# Fitting a nanobody loop to a DUF5071 protein

The site considered here, on a DUF5071 domain-containing protein from Spirochaetota, posed a problem of mixed chemistry. Its largely helical surface set aromatic and aliphatic side chains, which favor burial, beside glutamates, which need water or polar partners. A binder had to cover the former without stranding the latter.

Target sequence: MELSKNEYPFYKPILKDLFEWIQDINWPVARYIVPLLIKSGKDVLPIVKEILDSTDDVWKYWTLTCVISEMPPDILKGLEPDLLRIKNNPTTSEIMEELPQIALELLEKI

Starting nanobody (VHH): QVQLVESGGGLVQAGGSLRLSCAVSGRTFSTLVMGWFRQAPGKEREFVAGINRDGSITYVADSAKGRFTISRDNAKNSVYLQMDSLKPEDTALYYCAAPSLSPTRYMGTELLYKYWGQGTQVTVSS

This is the structural model for those sequences.
């Protein structure tokens, strides 16, 4: 089955908006959003890379610990450069949010 | 796979005490953060207490502070919830849970917990 290039824009705007709802995991809607993000599989990768390049380190934390932690190794491999950057060259704020240890544990699952 | 089995629930009078246990298998227990949650009928599941890998950091929900204590015994692959001064509003199904990663922050966040036991019933009579 050939995938239509036009279906990708449909999923991209929805997925990014859904990820914004987990910036604060305590929002009641987050419990319903997280499973949807997990089920989206590899389609999350461009959005996750954008989050990991942002300055919202708490958002990175929830994205990695609640969503990416449940992804299979072949999807995790798509984030390997990003996880290696966090492990090896973290910002001070990333260190305070424990992101290097989270990245190490995710890398061990690849 | 992580397997979690709770025990120690039962019927107790208000003001009494119970100790819940959770036996953990399928992964090295000493690498796991552990938490206790509870769900009363008709209510959402809520965090009760959490404990990091070596027990040096514990976190207890406000509703249970001063009354409940979480502890672990890594030699027995078990985590415990000591519940003192029990009240009827503590009546709930109590779950042991673990995240798939080993966070030391935000242990009260249910969405971090990916492995769950079947629960053990605690009933506190007035």
């Amino acid at each position: 089955m050939e995938l239509s290039k036009n279906e990708y824009p449909f999923y991209k705007p929805i997925l990014k908006d859904l990820f914004e709802w987990i910036q604060d995991i305590n929002w009641p809607v987050a419990r319903y959003i997280v499973p949807l993000l997990i089920k989206s599989g590899k389609d999350v990768l461009p959005i996750v890379k954008e989050i990991l390049d942002s300055t919202d380190d708490v958002w990175k934390y929830w994205t990695l610990t609640c969503v990416i932690s449940e992804m299979p190794p072949d999807i995790l491999k798509g984030l390997e450069p990003d996880l290696l950057r966090i492990k090896n060259n973290p910002t001070t704020s990333e260190i305070m949010e424990e992101l290097p240890q989270i990245a190490l544990e995710l890398l061990e699952k690849i | 796979q992580v397997q979690l089995v709770e025990s120690g629930g039962g019927l107790v009078q208000a003001g009494g005490s119970l100790r819940l246990s959770c036996a953990v298998s399928g992964r090295t227990f000493s690498t796991l953060v552990m938490g206790w949650f509870r769900q009363a009928p008709g209510k959402e599941r809520e965090f009760v207490a959490g404990i990091n890998r070596d027990g040096s950091i514990t976190y207890v929900a406000d509703s249970a502070k001063g009354r409940f204590t979480i502890s672990r015994d890594n030699a027995k692959n078990s985590v415990y919830l000591q519940m003192d001064s029990l009240k009827p509003e503590d009546t709930a199904l109590y779950y042991c849970a673990a995240p798939s990663l080993s966070p030391t922050r935000y242990m009260g966040t249910e969405l971090l917990y990916k492995y769950w036991g079947q629960g053990t019933q605690v009933t506190v009579s007035s």

All structures and outcomes here were computed, and none was confirmed by experiment. Residues are numbered sequentially along each chain, not by an antibody scheme. Each mutant was built on, and compared with, the best design so far, called the template. The starting nanobody met the target mainly through its CDR3 loop.

## CDR3 beside the target's Y61, E97 and E98

The R105K substitution was predicted to enhance affinity for the target. The binder's lysine kept the arginine's salt bridge to target E97 and its backbone hydrogen bonds to Y61 and E98. It gave up close packing against the glutamates but added a hydrogen bond to the backbone of target M96, which may explain the gain. This mutant became the template.

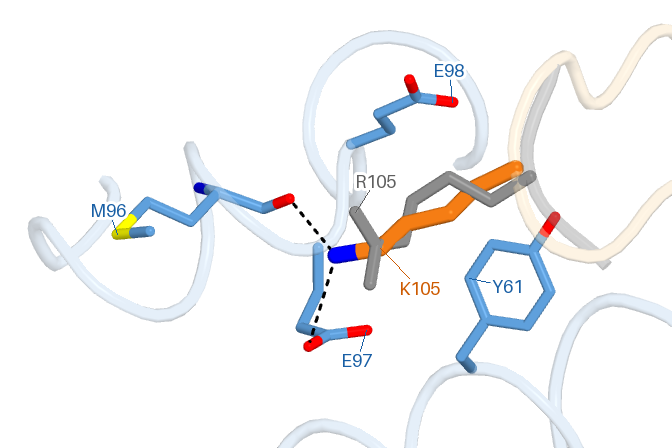
R105K near target Y61, M96, E97 and E98, with the old side chain gray, the new one orange and target residues blue. Dashes in these pictures mark polar contacts in a single prediction; the text goes by what most predictions agree on, which may be fewer bonds.

The next change was P103W, and the computed outcome was a decline in binding. The binder's proline had only grazed target Y61, whereas tryptophan lay against Q101. Binder T104 and K105 both lost backbone hydrogen bonds to target E98, suggesting that the bulky ring displaced the loop.

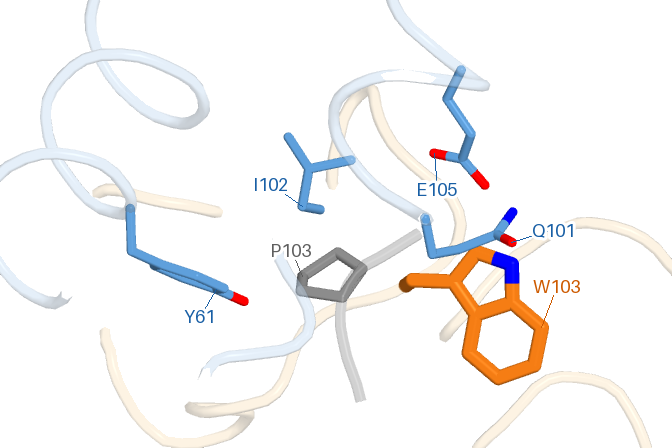
P103W with target Y61, Q101, I102 and E105.

Predicted binding under Y106L was severely impaired. The binder's tyrosine had rested against target Y61 and W62 while hydrogen bonding to E97. Leucine offers neither an aromatic face nor a hydroxyl, a plausible cause, although this mutant could not be placed reliably on the target.

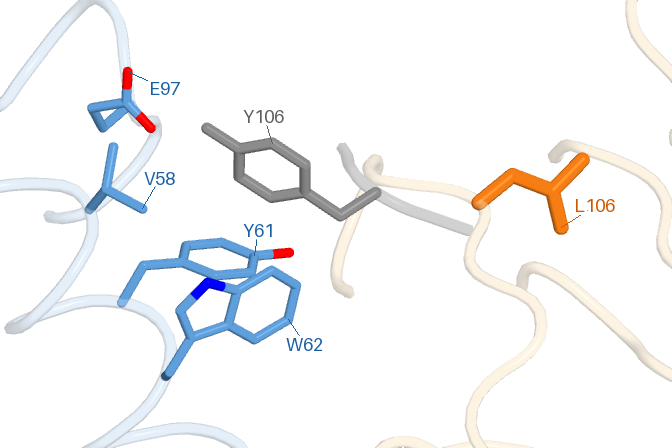
Y106L with target V58, Y61, W62 and E97.

The P103S variant was predicted to bind more strongly. Where proline had made little contact, the binder's serine hydrogen bonded to target Y61 and E98 and nestled against Y61 and I102. A small polar residue seemed to suit this spot, outweighing losses that included the hydrogen bond from binder S100 to target S69. P103S was carried forward.

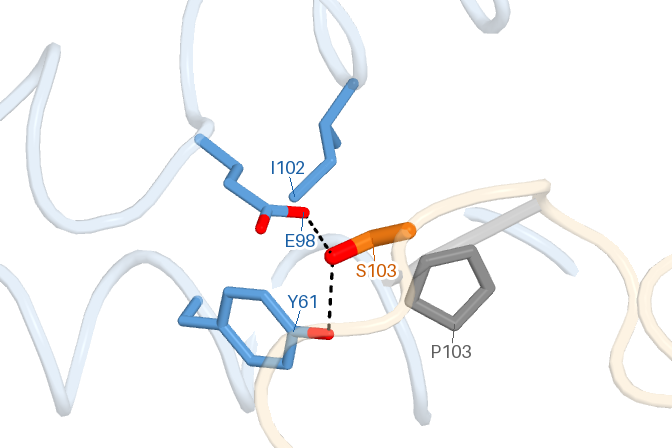
P103S with target Y61, E98 and I102.

## The nonpolar patches around target V34 and I102

The L111I substitution was predicted to be roughly neutral for affinity. The binder's isoleucine stayed against target I25 and R31 and traded A30 for V34 and C66, while binder S100 lost its hydrogen bond to target E70. Either aliphatic shape appeared acceptable here, and the template kept leucine.

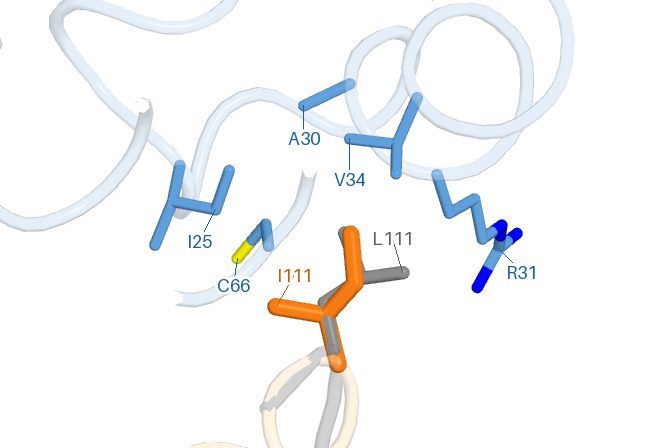
L111I with target I25, A30, R31, V34 and C66.

With the change L101H, the modelled outcome was a steep decline in binding. The binder's leucine had covered target T65, S69 and L106, while histidine touched T65 and I102. New hydrogen bonds elsewhere, including one from binder S102 to target Q101, did not compensate. A polar ring was probably a poor match for this partly hydrophobic patch.

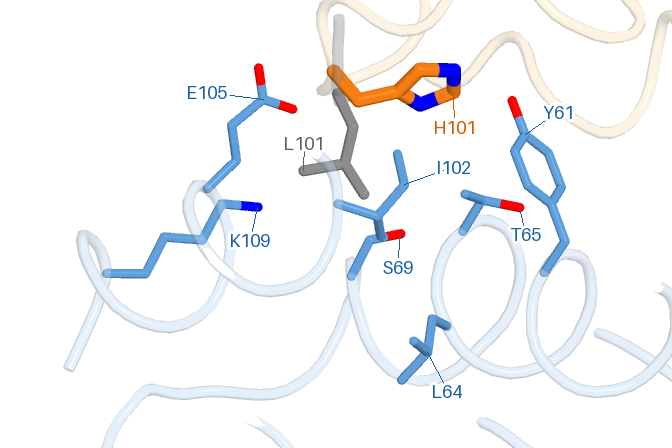
L101H with target residues including T65, S69, I102 and E105.

Binding under P99R/L101F/L111I was predicted to improve. Binder R99 hydrogen bonded to target Y61, where proline had made no lasting contact. F101 kept the leucine's partners and added target I102 and E105, and I111 lay against target I25, V34 and C66. Binder S100 lost its bond to target E70, and binder K114 let go of target C66. No single change could take the credit, and all three entered the template.

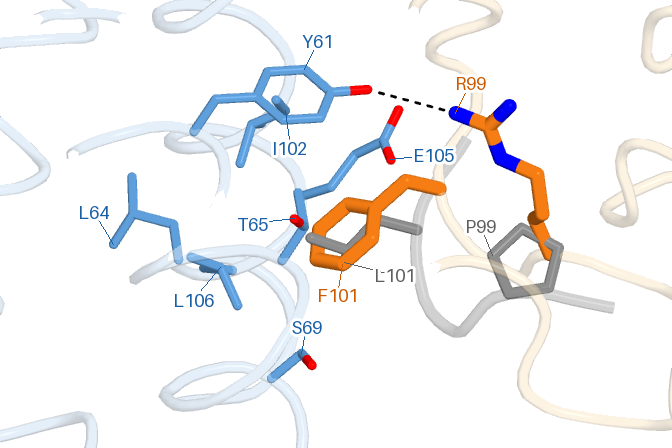
L101F and P99R with target residues including Y61, T65, S69, I102 and L106.

## Around the target's E105

The R53Y/S102Y/S103V variant was expected to bind much less strongly. In the binder's CDR2, replacing R53 removed a salt bridge to target E105. Binder Y102 kept the backbone hydrogen bond to that glutamate but lost the serine's additional one, and V103 touched target Y61 and E98 without hydrogen bonding. Each change removed a polar interaction, so the blame could not be apportioned.

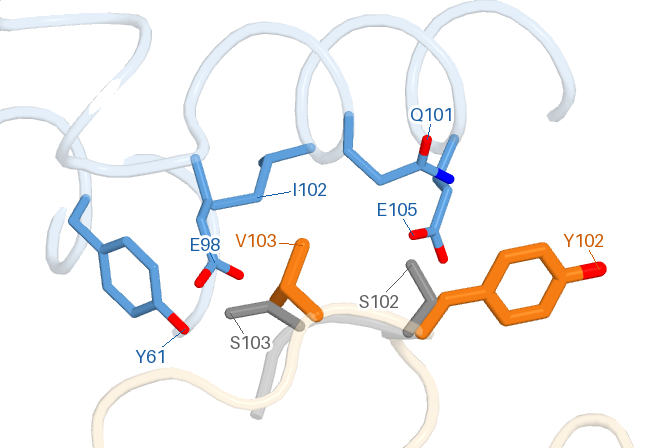
S103V and S102Y with target Y61, E98, Q101, I102 and E105.

The F101Y substitution reduced predicted affinity. The binder's tyrosine formed a hydrogen bond to target K109 and still touched S69, E105 and L106, but it left T65 and I102. Accommodating the hydroxyl may have drawn the ring out of its seat, at a cost the new bond did not repay.

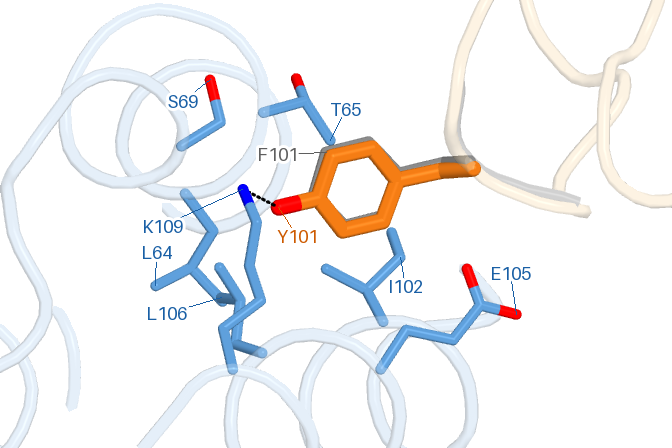
F101Y with target residues including T65, I102, L106 and K109.

## Along the target's central helix

Three changes were made together, F101V/K105R/L112H, and computed binding fell sharply. Binder V101 retained only target T65 from the phenylalanine's broad footprint. Binder R105 kept the salt bridge to target E97, and H112 added a hydrogen bond to target Y61 as binder R99 lost its own. The uncovered patch was a plausible cause, but this mutant did not isolate it.

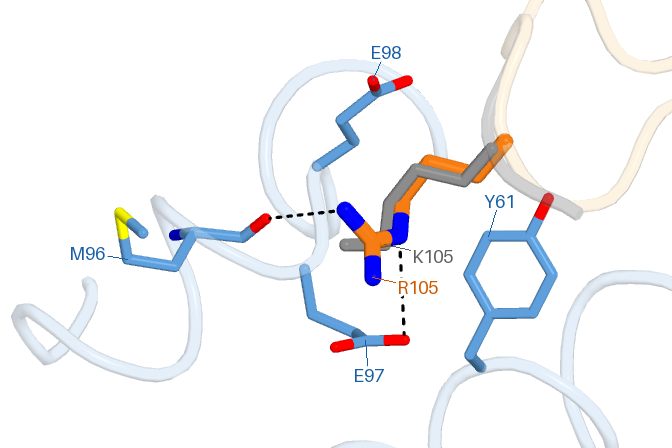
K105R with target Y61, M96, E97 and E98.

Modelled binding under S103R was greatly impaired, and no dependable arrangement of the complex emerged. The binder's serine had fitted among target Y61, E98 and I102. Although arginine might seem a natural partner for E98, it was probably too large for the space, as tryptophan had appeared to be.

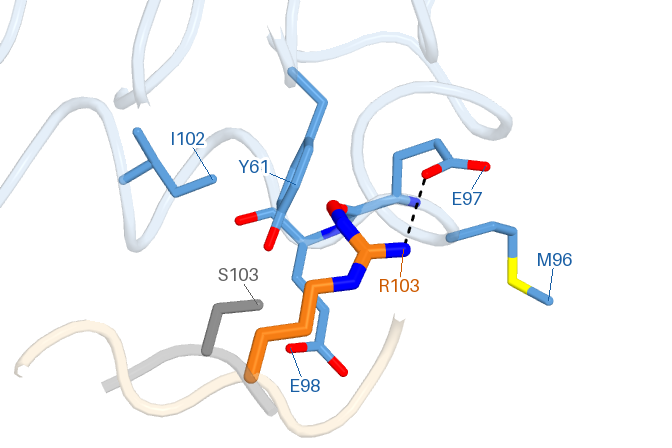
S103R with target Y61, M96, E97, E98 and I102.

The F101M/T104K/Y106F variant was expected to bind far less strongly. Binder K104 gained a salt bridge to target E98, which threonine had hardly reached. However, M101 lost target S69 and E105, F106 lost the hydrogen bond to target E97, and binder R53 lost its salt bridge to target E105. One new charge pair did not rescue the combination.

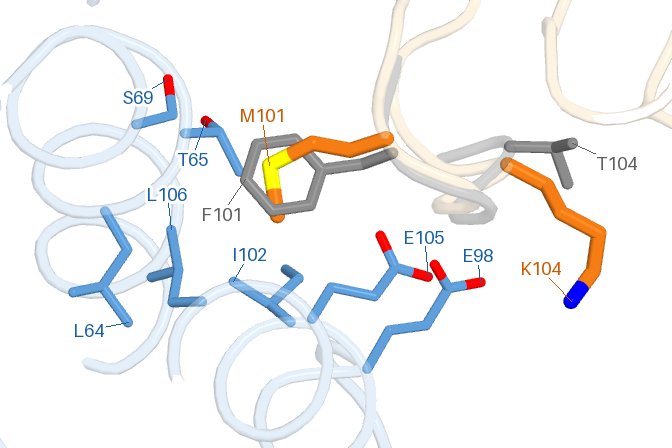
F101M and T104K with target residues including T65, E98, I102 and L106.

The F101Q/S103L/K114S substitutions greatly reduced predicted affinity. Binder Q101 hydrogen bonded to target S69 and the T65 backbone but no longer covered L106. L103 could not reproduce the serine's hydrogen bonds, and S114 gave up the lysine's salt bridge to target E70 and its bond to the T65 backbone. Any of these losses could have contributed.

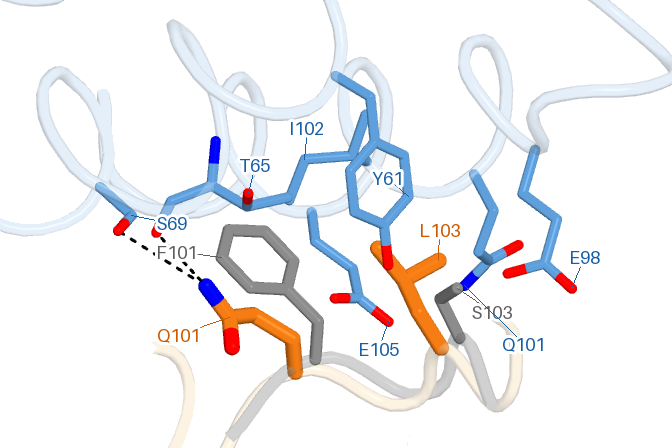
F101Q and S103L with target residues including Y61, T65, S69, E98 and I102.

For the changes F101I/S102K/I111E, the computed outcome was a large decline in binding. The model gave no trustworthy placement, so the new contacts were unknown. Binder E111 put a charge where isoleucine had met target I25, V34 and C66, which was likely unfavorable, but the ring at binder 101 and the hydroxyl at 102 disappeared too.

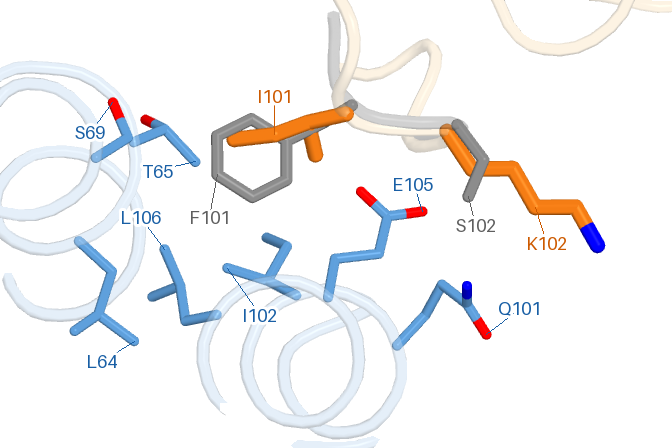
F101I and S102K with target residues including T65, I102, E105 and L106.

## Contacts flanking the target's Y61 and T65

Predicted binding under K105R alone was essentially preserved. The binder's arginine kept the salt bridge to target E97 and added hydrogen bonds involving Y61 and the M96 backbone. Lysine's earlier advantage therefore seemed to depend on the surrounding loop, with either cation now serving. The template retained lysine.

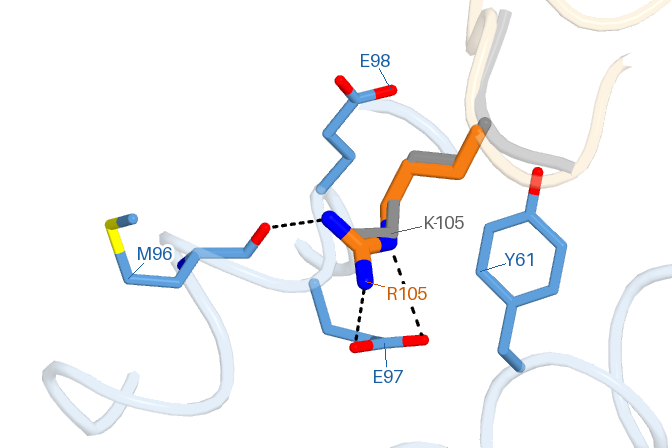
K105R with target Y61, M96, E97 and E98.

The F101L variant was predicted to bind about as strongly as the template, which kept phenylalanine. The binder's leucine touched only target T65 and E105, and binder I111 lost target C66, so the contacts did not explain the tolerance. The result suggested that the gain from P99R/L101F/L111I had not required the aromatic ring. With L111I neutral earlier, P99R was the likeliest contributor, though it was never tested alone.

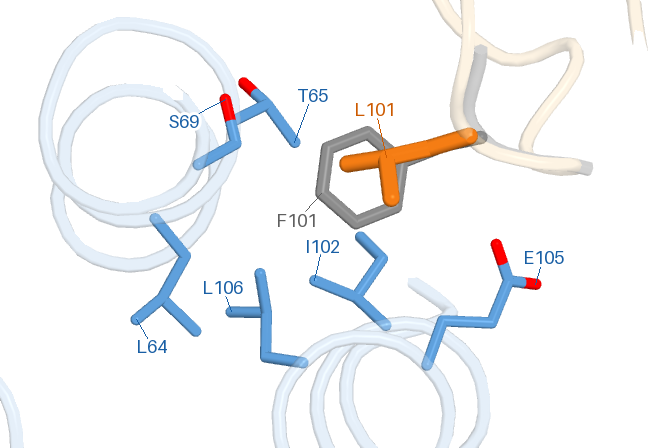
F101L with target residues including T65, S69, I102, E105 and L106.

The L112H substitution was predicted to reduce affinity. The binder's histidine lay against target Y61 and W62 just as leucine had, while binder I111 shifted from target C66 to R31. The contacts revealed little, but burying a polar ring against these aromatics may have carried a desolvation cost.

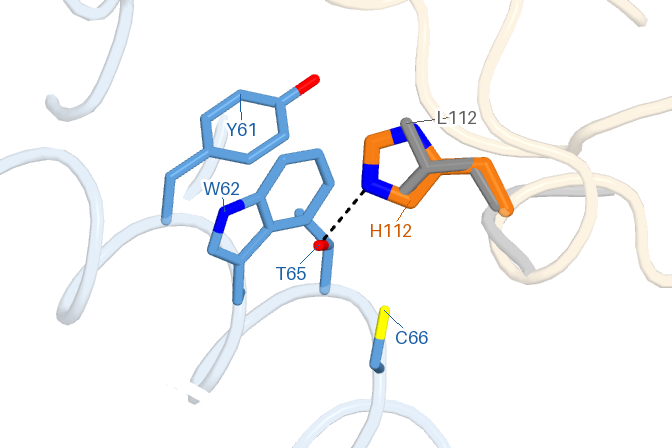
L112H with target Y61, W62, T65 and C66.

The changes F101H/K105R/T109K led to a marked decline in modelled binding. Binder H101 touched only target T65, R105 kept the salt bridge to target E97, and K109 stayed on target W62 while adding a hydrogen bond to N26. K105R alone had been neutral and histidine at binder 101 had already fared badly, making F101H the main suspect, although T109K was not isolated.

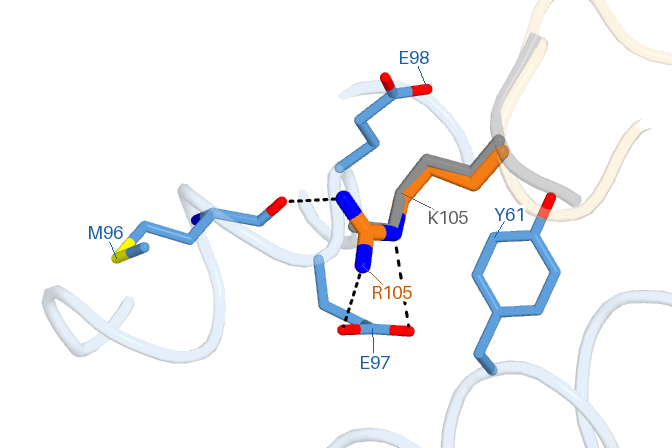
K105R with target Y61, M96, E97 and E98.

## What this target wants from a binder

The best design carried P99R/L101F/P103S/R105K/L111I. It was predicted to bind far better than the starting nanobody, with a confidently modelled interface.

Final sequence: QVQLVESGGGLVQAGGSLRLSCAVSGRTFSTLVMGWFRQAPGKEREFVAGINRDGSITYVADSAKGRFTISRDNAKNSVYLQMDSLKPEDTALYYCAARSFSSTKYMGTEILYKYWGQGTQVTVSS

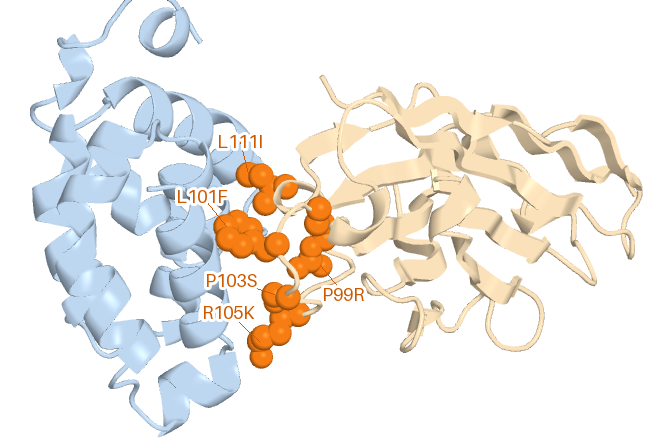
The final complex, with the target pale blue, the binder pale orange and side chains that differ from the start as orange spheres.

The predictions favored a CDR3 that alternated nonpolar cover with well-placed polar groups. Binder position 101 did best with phenylalanine or leucine over the target's T65, I102 and L106 patch. Position 103 favored a small serine bonded to target Y61 and E98, and position 106 a tyrosine spanning target Y61, W62 and E97. Binder 105 accepted lysine or arginine opposite target E97. Binder 111 accepted leucine or isoleucine near target I25, and binder 112 preferred leucine to histidine against the target's aromatics.

Around that core, the best model paired binder R99 with target Y61, binder R53 and S102 with target E105, and binder K114 with target E70, although their separate contributions were not established.

The predictions argued against bulk at binder 103, histidine or tyrosine at 101, and leucine in place of Y106. They also disfavored combinations that stripped polar partners from the target's glutamates. An added hydrogen bond or salt bridge was seldom enough when an existing fit was lost to make it.